# Reading a helical minibinder against DsrE, one mutant at a time

The target is the sulfur reduction protein DsrE from *Sulfobacillus*, possibly a single domain of it. The binder is a designed minibinder of 74 residues.

Target sequence: MAKLLVLIVSGPNDPAKVKAGLGFSIVSQQSEQVDDVKICFFADGVEVLAPGAIQPFESLIHKVQELGIFTMACQLHAEQKHLDDVIRKEQPTIDLHYVGEDLVKALTEGYQFVSF

Starting binder sequence: SSEDEAWFKIWKLMLDALKEGKEKGLSLKEFEELIDERMMKLAKAYGMDPEEAKAIAEMIKEALKNVYLALRAQ

Everything here was computed, not measured: a structure prediction model supplied each complex, and its confidence in the interface stood in for binding.

The starting binder laid two of its helices, the first and the third, on the target. On helix 1, W7, W11, M14, L15 and L18 faced the target helix running from A16 to S28. W11's side chain also hydrogen-bonded to the backbone of target K19, and the binder's E3 formed a salt bridge with that same lysine. On helix 3, M59, A63, L64 and V67 lay near F24 and the strand from Q112 to F116, while L71 reached M1. Helix 2 made no steady contact.

This design was the first reference. Each mutant was compared with the current reference and replaced it only if predicted to bind better.

## W11L/A63W/A70Y

The W11L/A63W/A70Y variant's binding to the target was predicted to fall far short of the reference, which was kept. W11 had packed on G23, V27 and L60, A63 on F116, and A70 had only grazed Q112. Leucine lacks the ring nitrogen that let W11 hydrogen-bond. The mutant's predicted placement was too uncertain to read new contacts from, so the cause stays open.

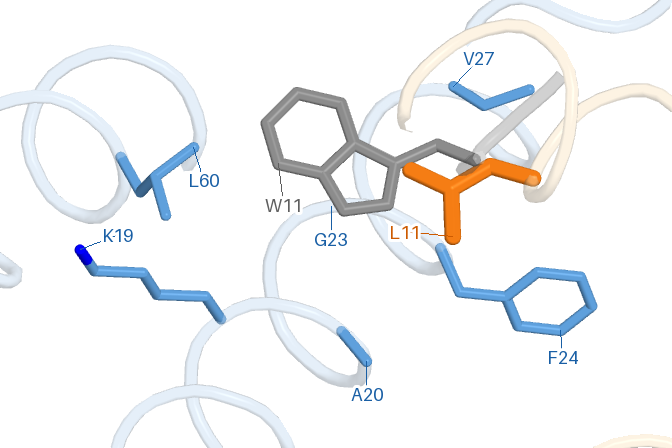
Close-up of W11L, with the old side chain in gray, the new one in orange and target residues K19, A20, G23, F24, V27 and L60 in blue. Throughout, dashed lines are the polar contacts of just the one model drawn; the text goes by what most predictions agree on, which may be fewer bonds.

## L42V/V67L

L42V/V67L was predicted to improve binding, and this mutant became the new reference. Residue 42, on helix 2, touched nothing steadily before or after. On helix 3, V67 had packed on Q112 and V114; L67 kept both and added L4. Leucine's larger greasy side chain plausibly helped, though the pair was never separated. Elsewhere, D4 gained a hydrogen bond to S59, and W11's hydrogen bond moved from the backbone of K19 to that of A20.

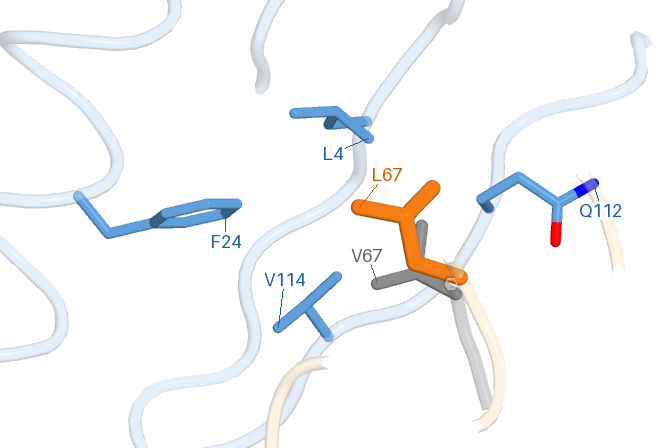
Close-up of V67L with target residues L4, F24, Q112 and V114.

## W7F/K19E

As long as W7F/K19E was included, the binder was expected to perform far worse than the reference, which stood. W7 had packed on target K19 and A20; F7 shifted toward G23 and L60 while keeping K19. The binder's own K19, near the end of helix 1, had packed on Q33. E19 still did, and its side chain hydrogen-bonded to the backbone of M1. The E3 salt bridge and the D4 hydrogen bond both disappeared, and losing these polar anchors may have contributed.

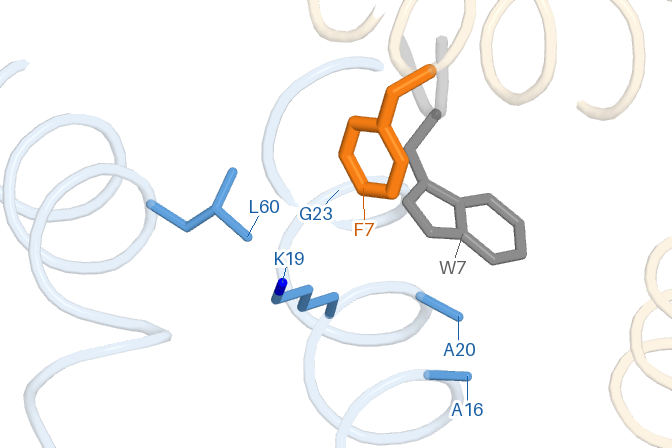
Close-up of W7F with target residues A16, K19, A20, G23 and L60.

## W11F/L15I/A63I

Owing to W11F/L15I/A63I, the complex was predicted to weaken greatly, so the reference was unchanged. F11 kept A20, G23 and V27 but lost F24, F116 and the hydrogen bond. I15 packed on F24 and V27, giving up S28 and the bond from the residue's backbone to Q33. I63 stayed on F116, as A63 had. With greasy contact largely preserved, the loss of E3's salt bridge and D4's hydrogen bond is a possible reason, not a proven one.

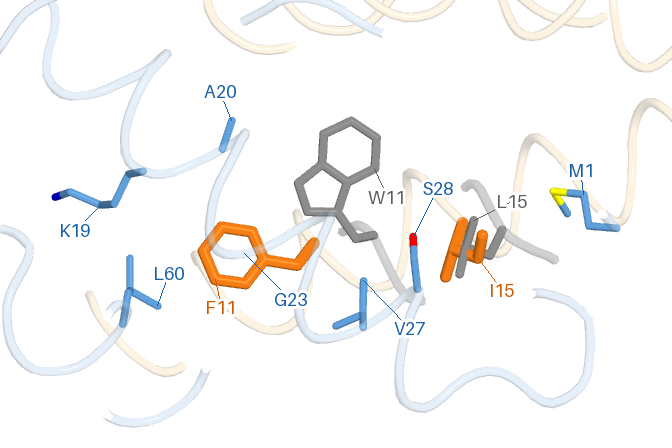
Close-up of W11F and L15I with target residues M1, K19, A20, G23, V27, S28 and L60.

## L15Y/L71F

The L15Y/L71F variant's binding to the target was predicted to be worse than the reference's, and the reference remained. L15 had packed on V27 and S28. Y15 kept V27, moved from S28 to S31 and hydrogen-bonded to S31, but the backbone bond to Q33 was gone. Near the end of helix 3, F71 packed on A2, which L71 had merely brushed. D4 also lost S59 and L60, which may have offset these gains.

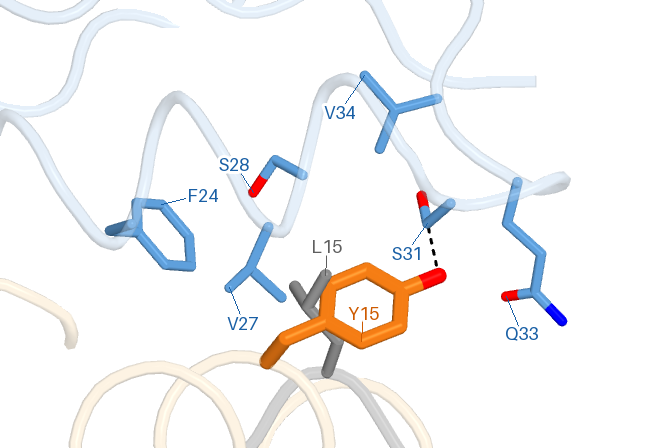
Close-up of L15Y with target residues F24, V27, S28, S31, Q33 and V34.

## E3I/F8Y

E3I/F8Y was predicted to impair binding severely; the reference was retained. E3, near the start of helix 1, had paired its negative charge with target K19. Uncharged I3 could not, and made no steady contact. F8 had packed on G23, I26, V27 and L60, whereas Y8 held only V27. The missing charge pair is a likely contributor, but the two substitutions were not tested apart.

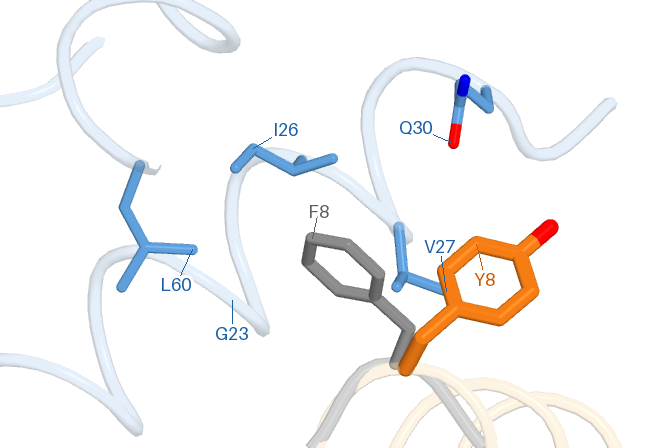
Close-up of F8Y with target residues G23, I26, V27, Q30 and L60.

## K19Q/A63R/L71P

As long as K19Q/A63R/L71P was included, the binder was expected to underperform the reference, which carried on. Q19 packed on Q33 just as the binder's K19 had. R63 kept F116, added V114 and hydrogen-bonded to the backbone of S115, but its positive charge sat close to target K17. P71 lost the light touch on A2. The like charges may have cost something, yet R63 also gained contacts, so the contacts do not settle the matter.

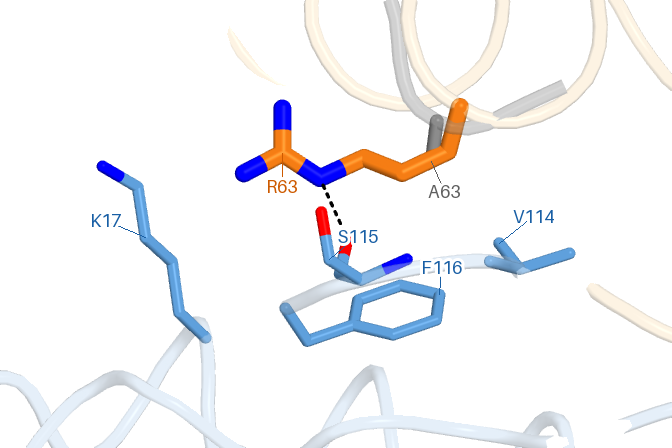
Close-up of A63R with target residues K17, V114, S115 and F116.

## F8N/W11V

Owing to F8N/W11V, the complex was predicted to weaken greatly, and the reference was not replaced. F8 had filled a greasy area formed by G23, I26, V27 and L60; N8 touched nothing steadily. V11 retained G23 and V27 but lost A20, F24, F116 and the hydrogen bond. Polar asparagine is a poor match for the greasy surface under position 8, a reasonable partial explanation.

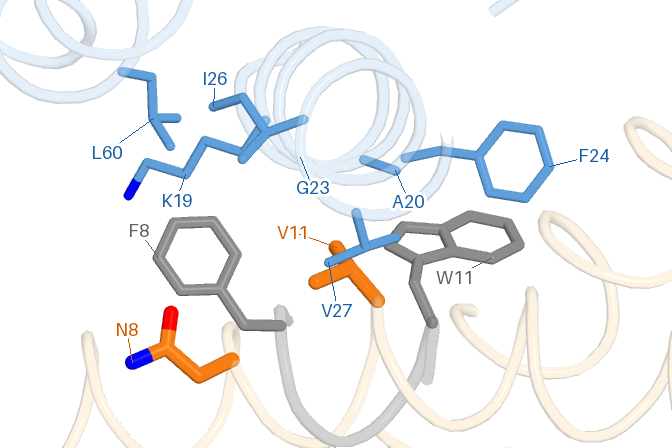
Close-up of W11V and F8N with target residues K19, A20, G23, F24, I26, V27 and L60.

## F8L/W11G/K19I

The F8L/W11G/K19I variant's binding to the target was predicted to outperform the reference, so it became the new one. L8 packed on I26 alone, a smaller footprint than F8's. G11, with no side chain, just grazed G23, F24 and V27 where W11 had packed broadly. I19 still packed on Q33. Nearby, W7 gained A16 and M14 gained A20 and F24. Much contact was lost as well, so the contacts don't explain the predicted gain, and no single substitution can claim it.

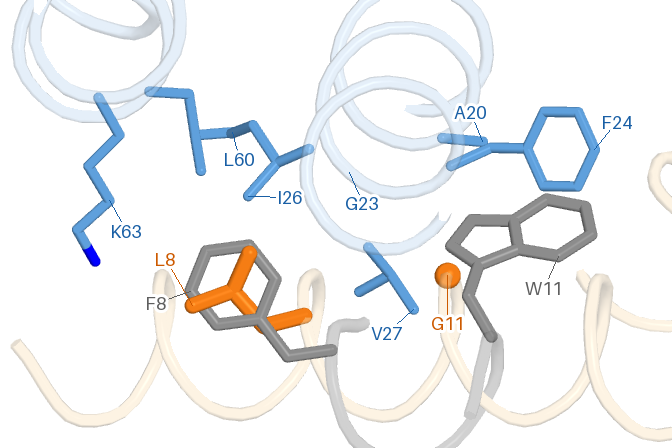
Close-up of F8L and W11G with target residues A20, G23, F24, I26, V27, L60 and K63.

## I19V/D36T/E37K

I19V/D36T/E37K was predicted to make no real difference to binding, and the reference stayed in place. V19 packed on Q33 as I19 had; both are greasy and similar in size, which fits the result. Residues 36 and 37, on helix 2, had no steady target contact in either version.

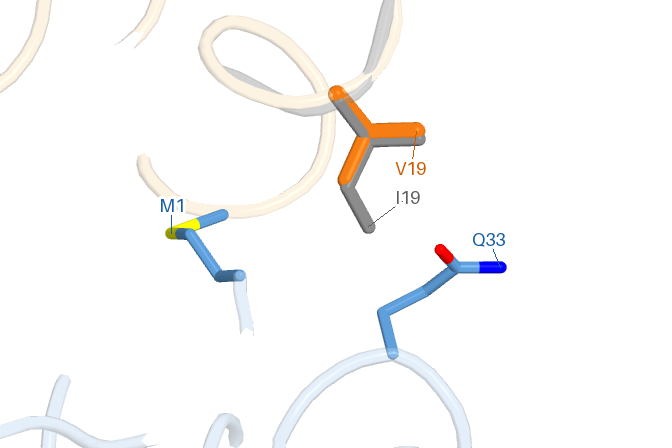
Close-up of I19V with target residues M1 and Q33.

## L15Q/Q74L

As long as L15Q/Q74L was included, the binder was expected to underperform the reference, which was kept. In this reference L15 packed on M1, F24, V27, S28 and V34. Q15 kept M1 and hydrogen-bonded to S28, but left F24, V27 and V34. Trading greasy contact for a polar one is the probable reason. Residue 74, at the binder's tail, grazed Q112 either way.

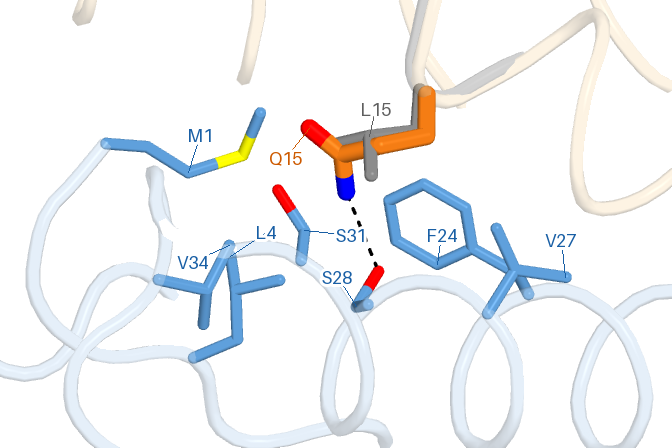
Close-up of L15Q with target residues M1, L4, F24, V27, S28, S31 and V34.

## L15H/L71F

Owing to L15H/L71F, the complex was predicted to stay about as strong as before; the reference did not change. H15 held on to F24 and V27, and exchanged M1, S28 and V34 for packing and a hydrogen bond at S31. F71 lost L71's packing on M1 and only skimmed A2. Histidine's ring, still against F24 and V27, may have balanced what was given up.

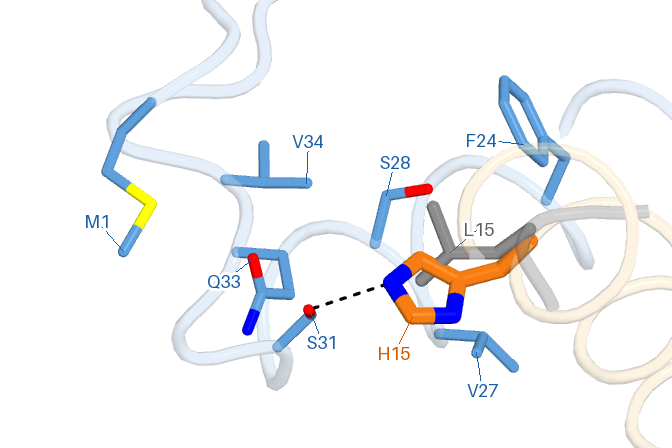
Close-up of L15H with target residues M1, F24, V27, S28, S31, Q33 and V34.

## L18K/M59A/A63L

The L18K/M59A/A63L variant's binding to the target was predicted to be far worse than the reference's, which held its place. L18 had packed on M1 and F24; K18 instead hydrogen-bonded to Q112. M59 had covered A16, K17 and A20, while the much smaller A59 reached nothing steadily. L63 kept F116 and added K17. Lost greasy contact at 18 and 59 is the likeliest cause, in unknown shares.

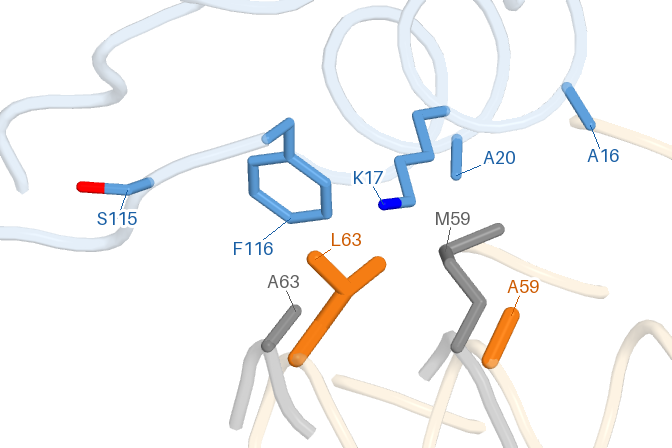
Close-up of A63L and M59A with target residues A16, K17, A20, S115 and F116.

## E3D/K29E/A63K

E3D/K29E/A63K was predicted to leave binding about the same, so the reference was left alone. D3 preserved the negative charge and the salt bridge with target K19, which fits the result. Residue 29, on helix 2, contacted nothing steadily. K63 kept F116 and packed on K17 despite carrying the same charge.

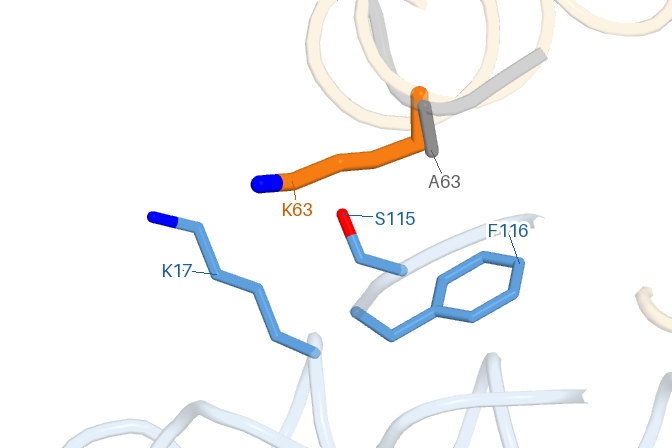
Close-up of A63K with target residues K17, S115 and F116.

## L8K/L64F

As long as L8K/L64F was included, the binder was expected to trail the reference, which was retained. L8 had packed on I26; K8 only skimmed V27. F64 packed on F24, V114 and F116, the last two only grazed by L64. Despite that gain the mutant was predicted to be worse, and a charged lysine over a greasy surface is a plausible reason.

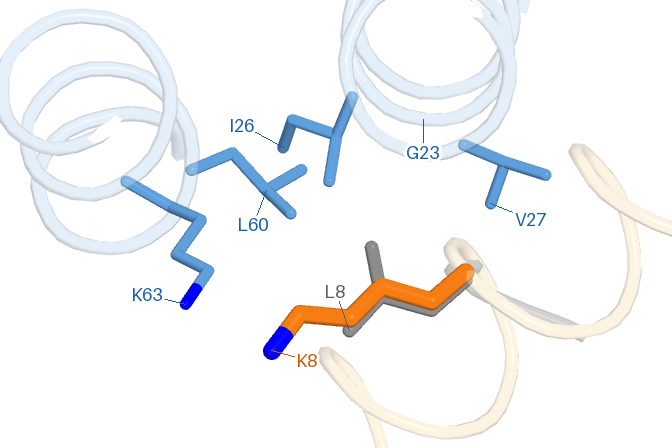
Close-up of L8K with target residues G23, I26, V27, L60 and K63.

## M14W/M59Q

Owing to M14W/M59Q, the complex was predicted to weaken greatly, and the reference persisted. M14 had packed on A20, F24 and F116; W14 lost F116. Q59 kept K17 but lost A16 and A20, and L15 let go of M1 and V27. Polar glutamine's poorer fit against the alanines may be part of the reason.

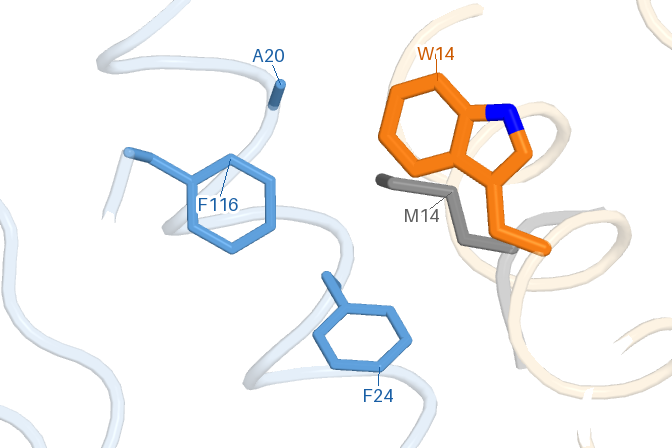
Close-up of M14W with target residues A20, F24 and F116.

## L15A/L67F/Q74I

The L15A/L67F/Q74I variant's binding to the target was predicted to fall far below the reference's, so the reference stood. A15 barely met F24 and V27, and M1, S28 and V34 were left uncovered. F67 kept L4 and Q112 but lost V114. I74, like Q74, grazed Q112. Alanine's small size probably explains part of the predicted drop.

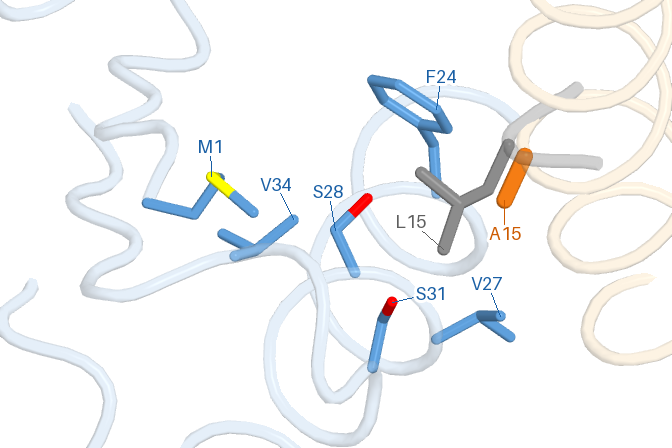
Close-up of L15A with target residues M1, F24, V27, S28, S31 and V34.

## The best design

The best design overall was the F8L/W11G/K19I mutant, which also carried L42V/V67L. It was predicted to bind far better than the starting binder.

Final binder sequence: SSEDEAWLKIGKLMLDALIEGKEKGLSLKEFEELIDERMMKVAKAYGMDPEEAKAIAEMIKEALKNLYLALRAQ

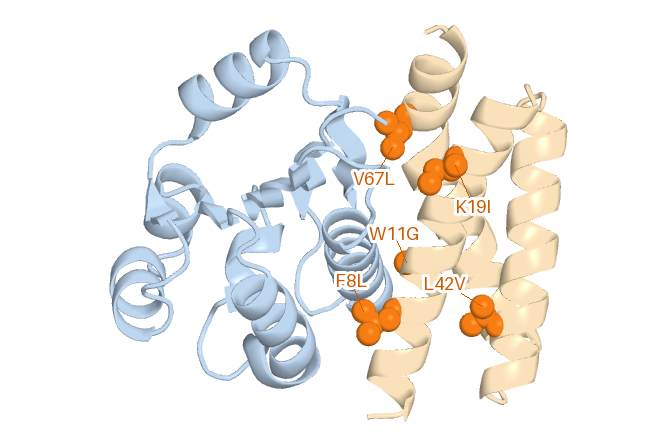
The whole final complex, with the target in pale blue, the binder in pale orange and the side chains that differ from the start as orange spheres.

## What this target wants from a binder

The predictions favor a greasy face on helices 1 and 3, set against the target's A16–S28 helix and its F116 strand, with acidic residues at the edge. Because every mutant combined substitutions, these lessons are tendencies.

At position 15, leucine covered the most surface in the final design. Histidine matched it in company with L71F, while alanine, glutamine, tyrosine and isoleucine all appeared in mutants predicted to be weaker. M14, L18 and M59 are best left greasy: the mutants with W14, K18, A59 or Q59 were all predicted to be much weaker. W7 also looks worth keeping, since its one replacement, phenylalanine, came in a mutant with a large predicted loss.

Position 3 wants a negative charge for target K19; glutamate and aspartate both served. D4 adds a hydrogen bond to S59. Position 8 favors leucine over tyrosine, asparagine or lysine, and position 19 accepts isoleucine or valine over Q33. Leucine at 67 reaches L4, Q112 and V114.

Position 63 is less clear. Alanine was never beaten, lysine was tolerated, and the larger greasy residues and arginine came only in mutants predicted to be weaker. Position 11 is the puzzle: glycine arrived with a predicted improvement while leucine, phenylalanine and valine did not, and the contacts do not say why.

Above all, the predictions advise against placing polar or charged side chains over I26, or shrinking the greasy residues that cover A20, F24 and V27, with glycine at 11 the notable exception.